# An antibody interface with a YciI family protein

Target, a YciI family protein from Roseobacteraceae: MKFVILFEDAPDADPDTRKTHMTRHLDFLERHSDKIEAAGPLSDTARLGRDGMWIVEADAEEDVDRLVQEDPFWPTGLRKSYAIIKWTQVYAAGSRLIAPS

Starting antibody Fv: VH: QVQLVESGGGVVRPGRSLRLSCAASGFKLSYDNMNWVRQAPGKGLEWVAYINKGGSKKYYRDSVKGRFTISRDDSKNTLYLQMNSLRTEDTAVYYCAREKERLVYVKSPYDDSEVWGLGTTVTVSS VL: DIVMTQSPLSLSVTPGEPASISCRSSQSVLQLLGFSYLDWYLQKPGHSPQLLIYLASHRDSGVPDRFSGSGSGTEYTLKISRVEAEDVGVYYCMQWGLDSVTFGQGTKLEIK

The predicted pose of the binder on its target:
Amino acid sequence: MKFVILFEDAPDADPDTRKTHMTRHLDFLERHSDKIEAAGPLSDTARLGRDGMWIVEADAEEDVDRLVQEDPFWPTGLRKSYAIIKWTQVYAAGSRLIAPS
Amino acid sequence: QVQLVESGGGVVRPGRSLRLSCAASGFKLSYDNMNWVRQAPGKGLEWVAYINKGGSKKYYRDSVKGRFTISRDDSKNTLYLQMNSLRTEDTAVYYCAREKERLVYVKSPYDDSEVWGLGTTVTVSS
Amino acid sequence: DIVMTQSPLSLSVTPGEPASISCRSSQSVLQLLGFSYLDWYLQKPGHSPQLLIYLASHRDSGVPDRFSGSGSGTEYTLKISRVEAEDVGVYYCMQWGLDSVTFGQGTKLEIK
Repeated sequence: MKFVILFEDAPDADPDTRKTHMTRHLDFLERHSDKIEAAGPLSDTARLGRDGMWIVEADAEEDVDRLVQEDPFWPTGLRKSYAIIKWTQVYAAGSRLIAPS
Repeated sequence: QVQLVESGGGVVRPGRSLRLSCAASGFKLSYDNMNWVRQAPGKGLEWVAYINKGGSKKYYRDSVKGRFTISRDDSKNTLYLQMNSLRTEDTAVYYCAREKERLVYVKSPYDDSEVWGLGTTVTVSS
Repeated sequence: DIVMTQSPLSLSVTPGEPASISCRSSQSVLQLLGFSYLDWYLQKPGHSPQLLIYLASHRDSGVPDRFSGSGSGTEYTLKISRVEAEDVGVYYCMQWGLDSVTFGQGTKLEIK
């Protein structure tokens, strides 16, 4: 099952938090590359107000929750919140992922 | 206890100004988008103005645009509405409100409930 | 600007009976990530408005399950499966878009 995770940064987070924890954060993403397919910042998401995004393969939302909370960024208070959204992927990497019925 | 308290209402003549304040307690105002909503006597609810967290985006209903200014002072945990060139049709109870997060399946250590103040009355009459 | 039209404007209901309030928008309500940005509020006599339903169908915390919302696009409905005395007040639908917010005109609910 695919999920899109949308992160919201805390407005009073220490500006140096990303820099201080970036190496451990990147190492974490690499250790979980079987689940975390992509990650990156977002800009100008209008009323969604979201600052970062992951694409995750997992069996359930609870597995995604566990994964997010294991990220070295999470205990720092960098993230105010995250939203977990089910995503049906129909096309990726130049290939159709569903057959014509 | 999460609370919003409006103040600064009163009776004024047309063409005058008032500044409304909305004091937040029990939460950090800086984390939230805020709205002003008004209600004329015996009438329905009418949105007035919006300000996002950080204050970079402000929106107004057309009938108040150019006359009203929404602002926030996050260091004082207070939202403001500056009302200039008041008209009799601006007579209402004015509420401030904290916007609830509108995505589902959101996880946060912070309270995301919608909060309304009790309102402050503005009367514009000759 | 989106105009929100409620029907009926007034209801008189016997306790224990169902009630239904509709809300029609002049154009489609904002939809992000599959969710319609339409809310329902109750304003009890002498009180501030309170949120009942958000994103068309999600009950706010503490709202009894006899309240339900449904709809999409331009047509939305609030249902009360069994009206109780504490449900008296004025009900508003509200849409919120990228740069504006619009309330319906209100539906007054009274007990027979």

The site spans the target's Lys80–Ile85 strand, nearby helical residues Glu61, Asp65 and Trp74, a loop around Arg47, and the Glu8–Asp12 stretch. HC and LC mark the antibody's heavy and light chains, each numbered sequentially. All structures and binding effects here are computed, and none is measured.

Each candidate is built on the best design so far and compared with it. Its edits carry forward only if it takes that place.

## The heavy-chain loops

What does HC E101R do in CDR-H3?

Predicted affinity falls sharply. HC Glu101 forms a salt bridge with target Arg50, despite lying near the like-charged target Glu8. Arginine probably turns that bridge into repulsion, though this candidate cannot be placed reliably on the target.

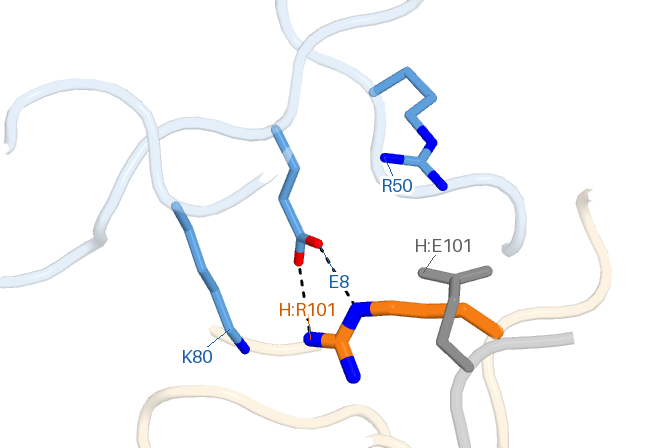
HC E101R beside target Glu8, Arg50 and Lys80, with the old side chain gray, the new one orange and target residues blue. Throughout, dashed lines are the polar contacts of just the one model drawn; the text goes by what most predictions agree on, which may be fewer bonds.

How do HC Y31M in CDR-H1 and HC Y50F in CDR-H2 fare together?

The pair is predicted to be neutral. HC Met31 loses tyrosine's contacts with target Asp12 but retains those with target Pro11 and Lys80, while HC Phe50 still rests against target Arg47. Both hydroxyls appear dispensable, although new polar contacts elsewhere may compensate.

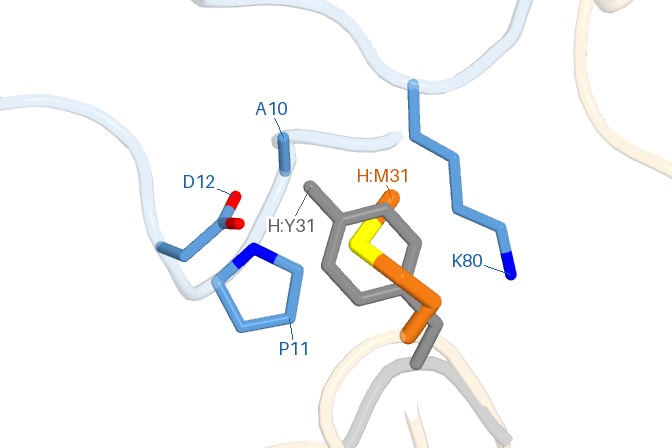
HC Y31M with target Ala10, Pro11, Asp12 and Lys80.

What follows from HC K107G in CDR-H3?

A large predicted loss follows, with no dependable binding geometry. HC Lys107 pairs with target Asp65, lies against target Tyr82 and bonds to it backbone to backbone. Glycine removes the side-chain contacts, and its flexibility may loosen the backbone pairing.

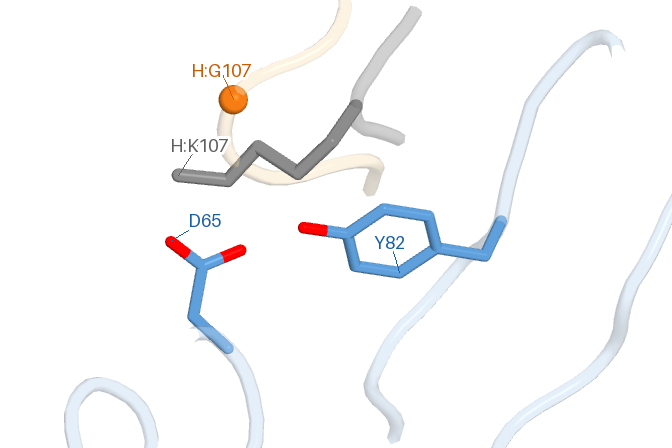
HC K107G with target Asp65 and Tyr82.

What about HC K107Y at the same position?

Predicted affinity stays about level. Tyrosine gives up the salt bridge to target Asp65, but keeps the backbone bond and fits against target Trp74 and Tyr82. Aromatic packing can apparently stand in for charge here.

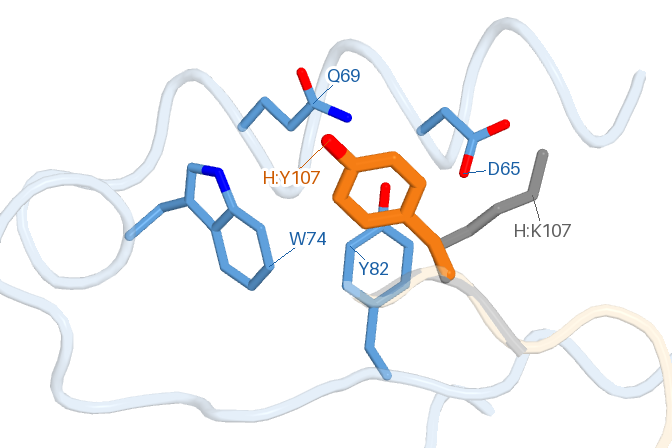
HC K107Y among target Asp65, Gln69, Trp74 and Tyr82.

What happens with HC S30K in CDR-H1 and HC Y110K in CDR-H3?

They are expected to hurt badly. HC Ser30 only grazes target Pro11, whereas HC Tyr110 lies against target Lys80. Replacing that ring with a like charge could be the cause, but the edits come together and the new complex is too uncertain to interpret.

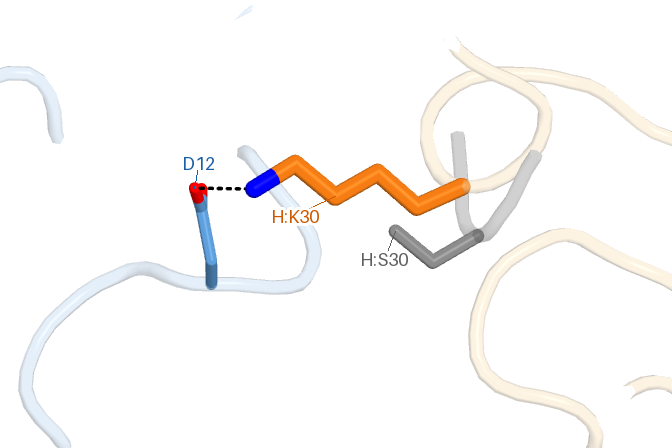
HC S30K near target Asp12.

How does HC K53H in CDR-H2 compare?

No real change in affinity is predicted. The salt bridge to target Glu8 becomes a hydrogen bond, and histidine adds contact with target Pro11. Together with contacts gained elsewhere, this may offset the lost charge.

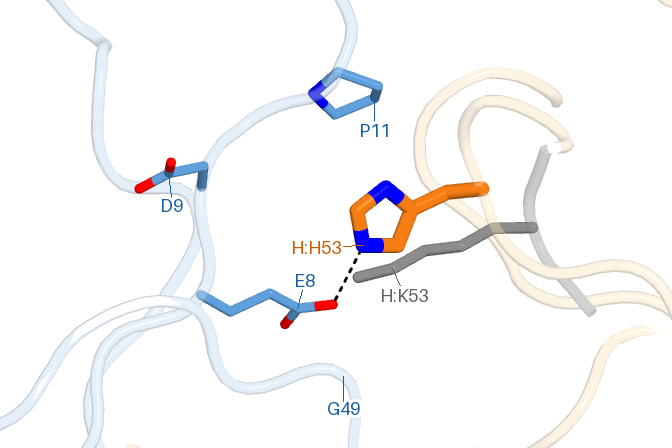
HC K53H with target Glu8, Asp9, Pro11 and Gly49.

## The light-chain loops and CDR-H3

What comes of LC L33F in CDR-L1 with LC G97H in CDR-L3?

The result is a predicted gain, and this candidate becomes the best design so far. LC Phe33 meets target Ile85 as leucine does, perhaps covering that hydrophobic surface more fully. LC His97 scarcely reaches target Arg47, to which the glycine backbone hydrogen-bonds. HC Lys107 also gains a salt bridge to target Glu61, and neither edit can be credited alone.

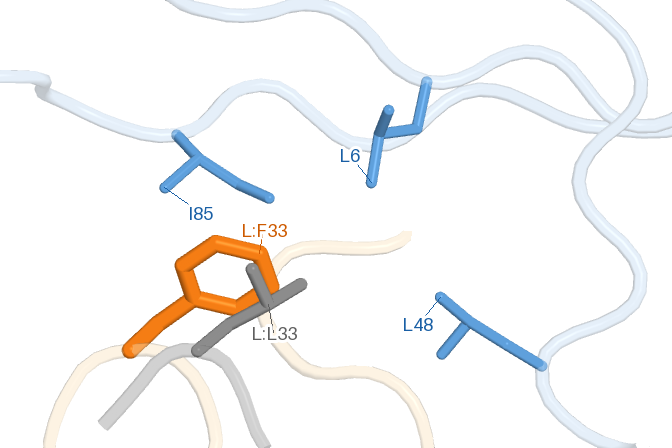
LC L33F with target Leu6, Leu48 and Ile85.

What is the effect of HC K107N?

It is predicted to be strongly deleterious, and no trustworthy complex emerges. Lysine now bridges to target Glu61 and Asp65 while lying along target Tyr82. Since tyrosine is tolerated but glycine and asparagine are not, the position seems to need a side chain long enough to pack.

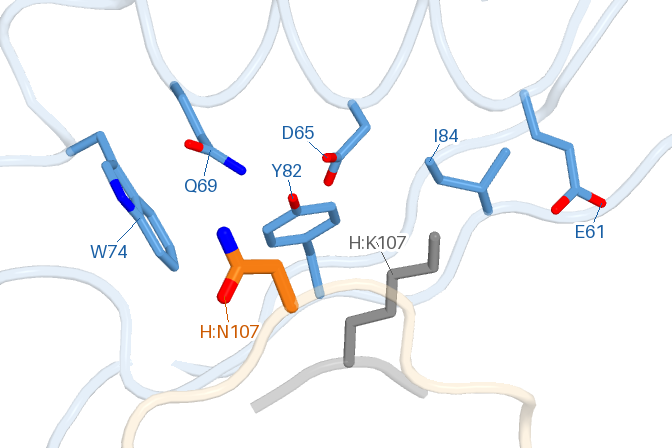
HC K107N among target Glu61, Asp65, Gln69, Trp74, Tyr82 and Ile84.

How does a candidate with HC Y110D and LC W96R fare?

Its predicted affinity drops steeply. HC Tyr110 leans on target Lys80, and LC Trp96 in CDR-L3 on target Arg47. Both rings are lost, and the new arginine may repel the target's, though the resulting arrangement is uncertain.

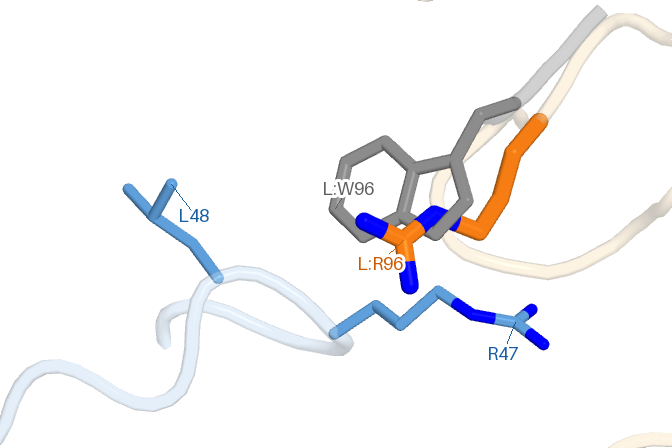
LC W96R, laid onto the earlier design's pose, with target Arg47 and Leu48.

And LC W96Y with LC L98R, both in CDR-L3?

These are expected to reduce affinity greatly. LC Tyr96 keeps a ring against target Arg47, but LC Arg98 gives up leucine's contact with target Leu48 and only brushes target Ala46 and Arg47. Lost hydrophobic contact, added positive charge or the smaller ring could each contribute.

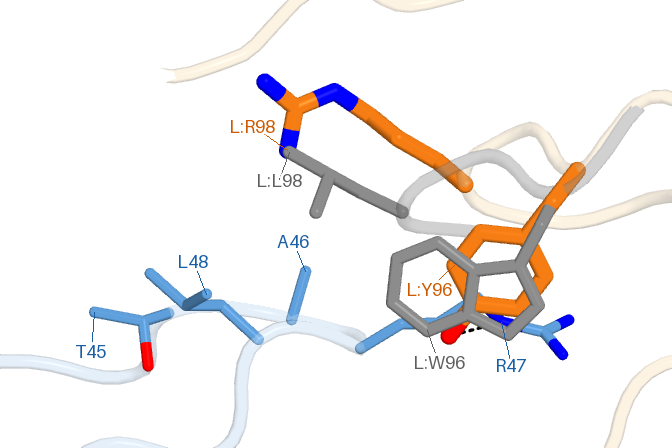
LC L98R and W96Y with target Thr45, Ala46, Arg47 and Leu48.

Where do HC P109Q in CDR-H3 and LC W96F lead?

They lead to a predicted loss. HC Pro109 makes little contact in this model, whereas glutamine hydrogen-bonds to the backbone of target Trp74, Arg79 and Lys80. LC Phe96 stays against target Arg47. Other contacts shift both ways, with HC Lys107 losing target Glu61, so the new bonds may not repay the loss of proline's rigidity or tryptophan's breadth.

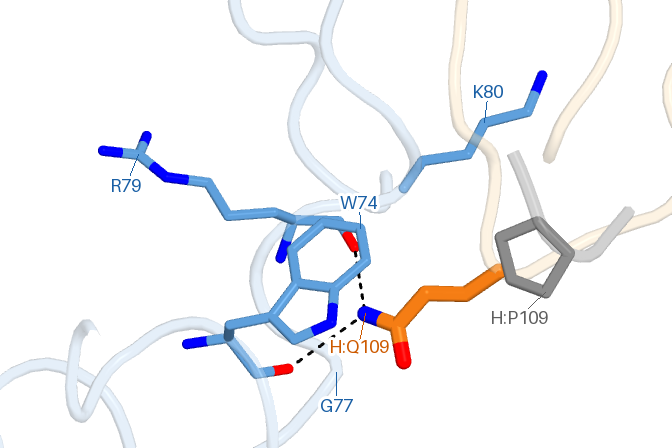
HC P109Q with target Trp74, Gly77, Arg79 and Lys80.

## The target's strand edge and the surrounding loops

What does HC Y105R change in CDR-H3?

The edit is predicted to be neutral. Arginine preserves the backbone pairing with target Ile84 and adds a salt bridge to target Glu61, while HC Lys107 loses packing against target Asp65. The bridge may only just repay the cost of ordering and desolvating a long side chain.

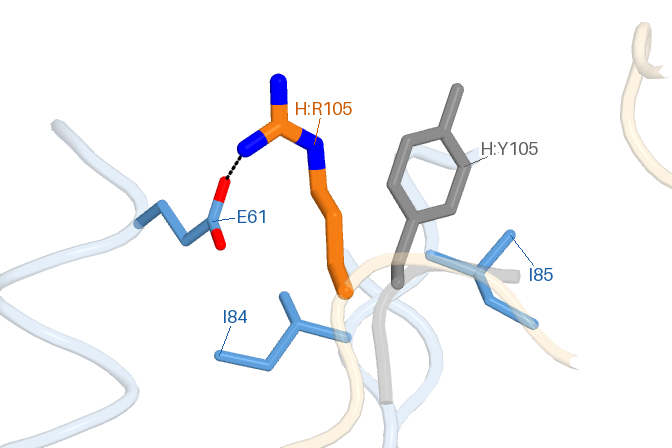
HC Y105R with target Glu61, Ile84 and Ile85.

What if HC Y31S is combined with LC L98Y?

Predicted affinity falls a long way, leaving the bound position in doubt. HC Tyr31 covers target Pro11, Asp12 and Lys80, and LC Leu98 touches target Leu48. Serine may be too small where methionine suffices, or tyrosine may fit poorly in leucine's place.

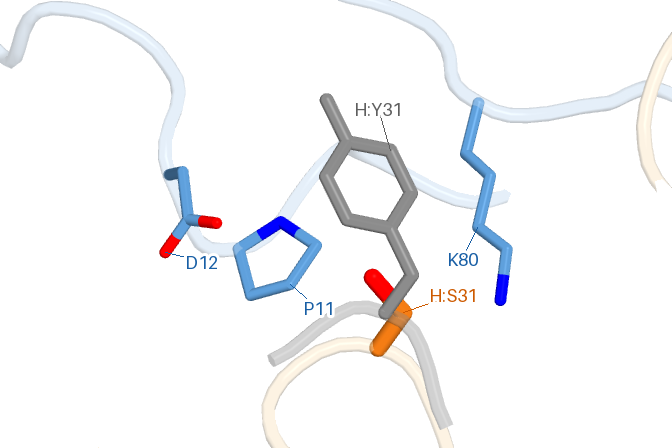
HC Y31S with target Pro11, Asp12 and Lys80.

How does HC Y105N fare?

It is expected to enhance affinity, and it joins the best design so far. Asparagine keeps tyrosine's backbone pairing with target Ile84, nestles against that residue, and hydrogen-bonds to its backbone and to target Glu61. HC Val106 also gains contact with target Ala83. A short amide seems to secure this strand edge better than tyrosine or arginine.

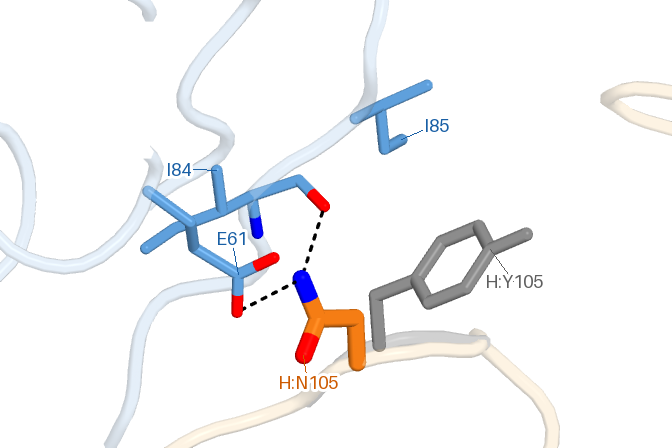
HC Y105N with target Glu61, Ile84 and Ile85.

What results from HC N105Y together with HC P109Q?

A large loss is predicted. Restoring tyrosine removes asparagine's side-chain hydrogen bonds. HC Gln109 again bonds to the target backbone, and again HC Lys107 loses target Glu61 and HC Ser108 loses target Ser81. The reversion likely explains part of the loss, and removing proline may add to it.

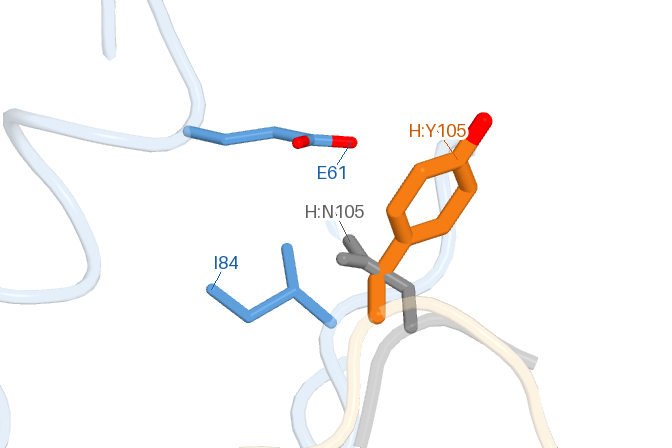
HC N105Y with target Glu61 and Ile84.

And HC N105Y paired with HC E101P?

This pair is expected to hurt. Asparagine's side-chain bonds disappear, and HC Pro101 hardly meets target Arg50, glutamate's salt-bridge partner. Both losses plausibly matter, despite a new bridge from HC Asp32 to target Lys80.

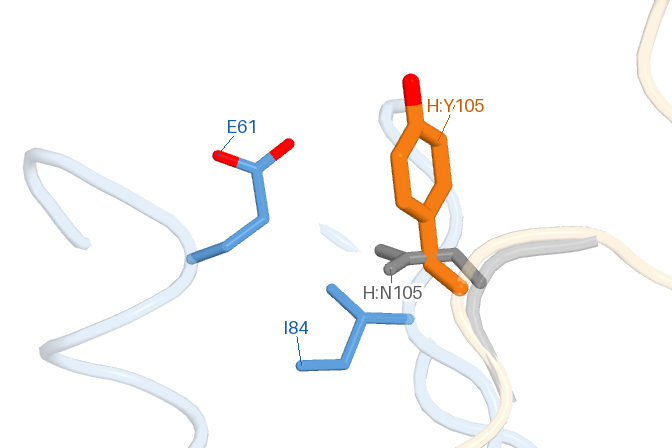
HC N105Y in this candidate, beside target Glu61 and Ile84.

## The target's Arg47 loop and its neighbors

What do HC Y50L, LC H97G and LC V101D do together?

Predicted affinity rises, and all three pass into the best design so far. In CDR-L3, LC Asp101 forms a salt bridge with target Arg47, which valine only skims. HC Leu50 keeps the packing against that arginine, and LC Gly97 keeps a backbone bond that histidine also makes in the latest model. The new charge pair is an appealing explanation, but it is not tested alone and nearby contacts also rearrange.

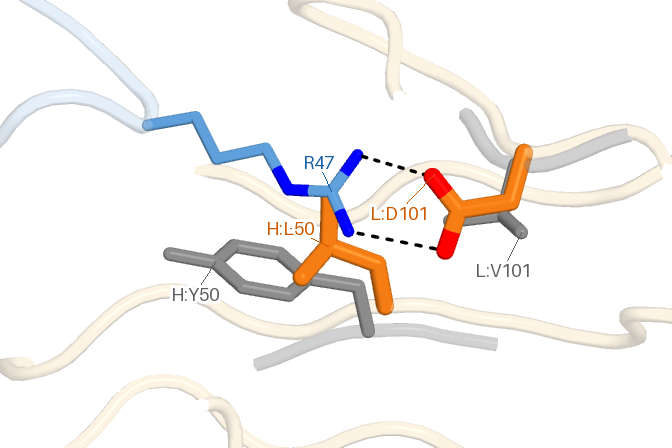
HC Y50L and LC V101D around target Arg47.

How do HC S30F, K53R and L103W, one in each heavy-chain loop, compare?

They are predicted to be strongly deleterious. HC Phe30 gains packing against target Pro11 and Asp12, HC Arg53 adds a bridge to target Asp51, and HC Trp103 reaches target Leu6 and Ile85 while leaving target Ala83. HC Lys28 loses its bridge to target Asp12, and HC Val106 also leaves target Ala83. Crowding is possible, but the contacts do not readily explain so large a loss.

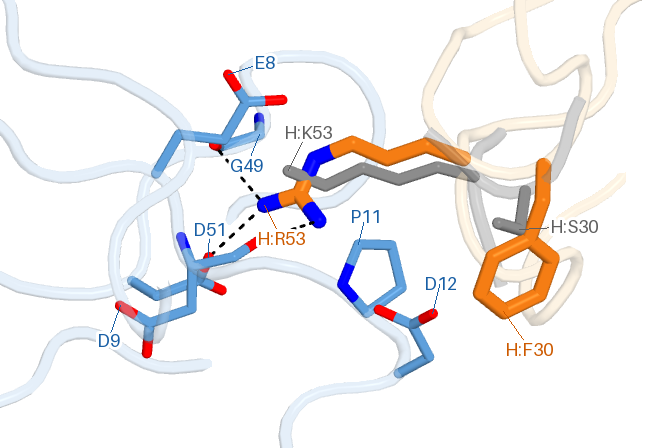
HC K53R and S30F with target Glu8, Asp9, Pro11, Asp12, Gly49 and Asp51.

## The interface as a whole

The best design overall carries HC Y50L, HC Y105N, LC L33F and LC V101D, for a large predicted gain over the start.

Its sequence: VH: QVQLVESGGGVVRPGRSLRLSCAASGFKLSYDNMNWVRQAPGKGLEWVALINKGGSKKYYRDSVKGRFTISRDDSKNTLYLQMNSLRTEDTAVYYCAREKERLVNVKSPYDDSEVWGLGTTVTVSS VL: DIVMTQSPLSLSVTPGEPASISCRSSQSVLQLFGFSYLDWYLQKPGHSPQLLIYLASHRDSGVPDRFSGSGSGTEYTLKISRVEAEDVGVYYCMQWGLDSDTFGQGTKLEIK

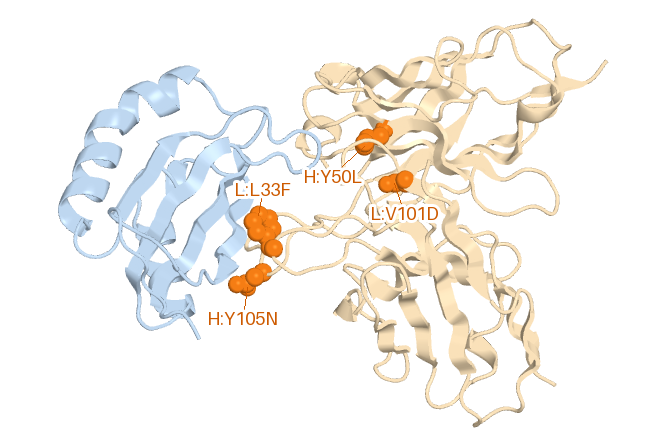
The final complex, with the target pale blue, the antibody pale orange and side chains that differ from the start as orange spheres.

Along the target's strand edge, the predictions favor backbone pairing by CDR-H3, with a short amide at HC 105 and a long or aromatic side chain at HC 107. Around target Arg47 and Arg50, they favor acidic partners, as supplied by HC Glu99, HC Glu101 and LC Asp101. They also favor hydrophobic cover from LC Phe33, Trp96 and Leu98 and from HC Leu50, Leu103 and Tyr110, plus a sizeable side chain at HC 31, although that evidence comes from combined edits.

The predictions argue against new positive charge near the target's arginines and against small residues at HC 107. More tentatively, they discourage replacing HC Pro109 or enlarging several side chains at once, even when doing so adds contacts.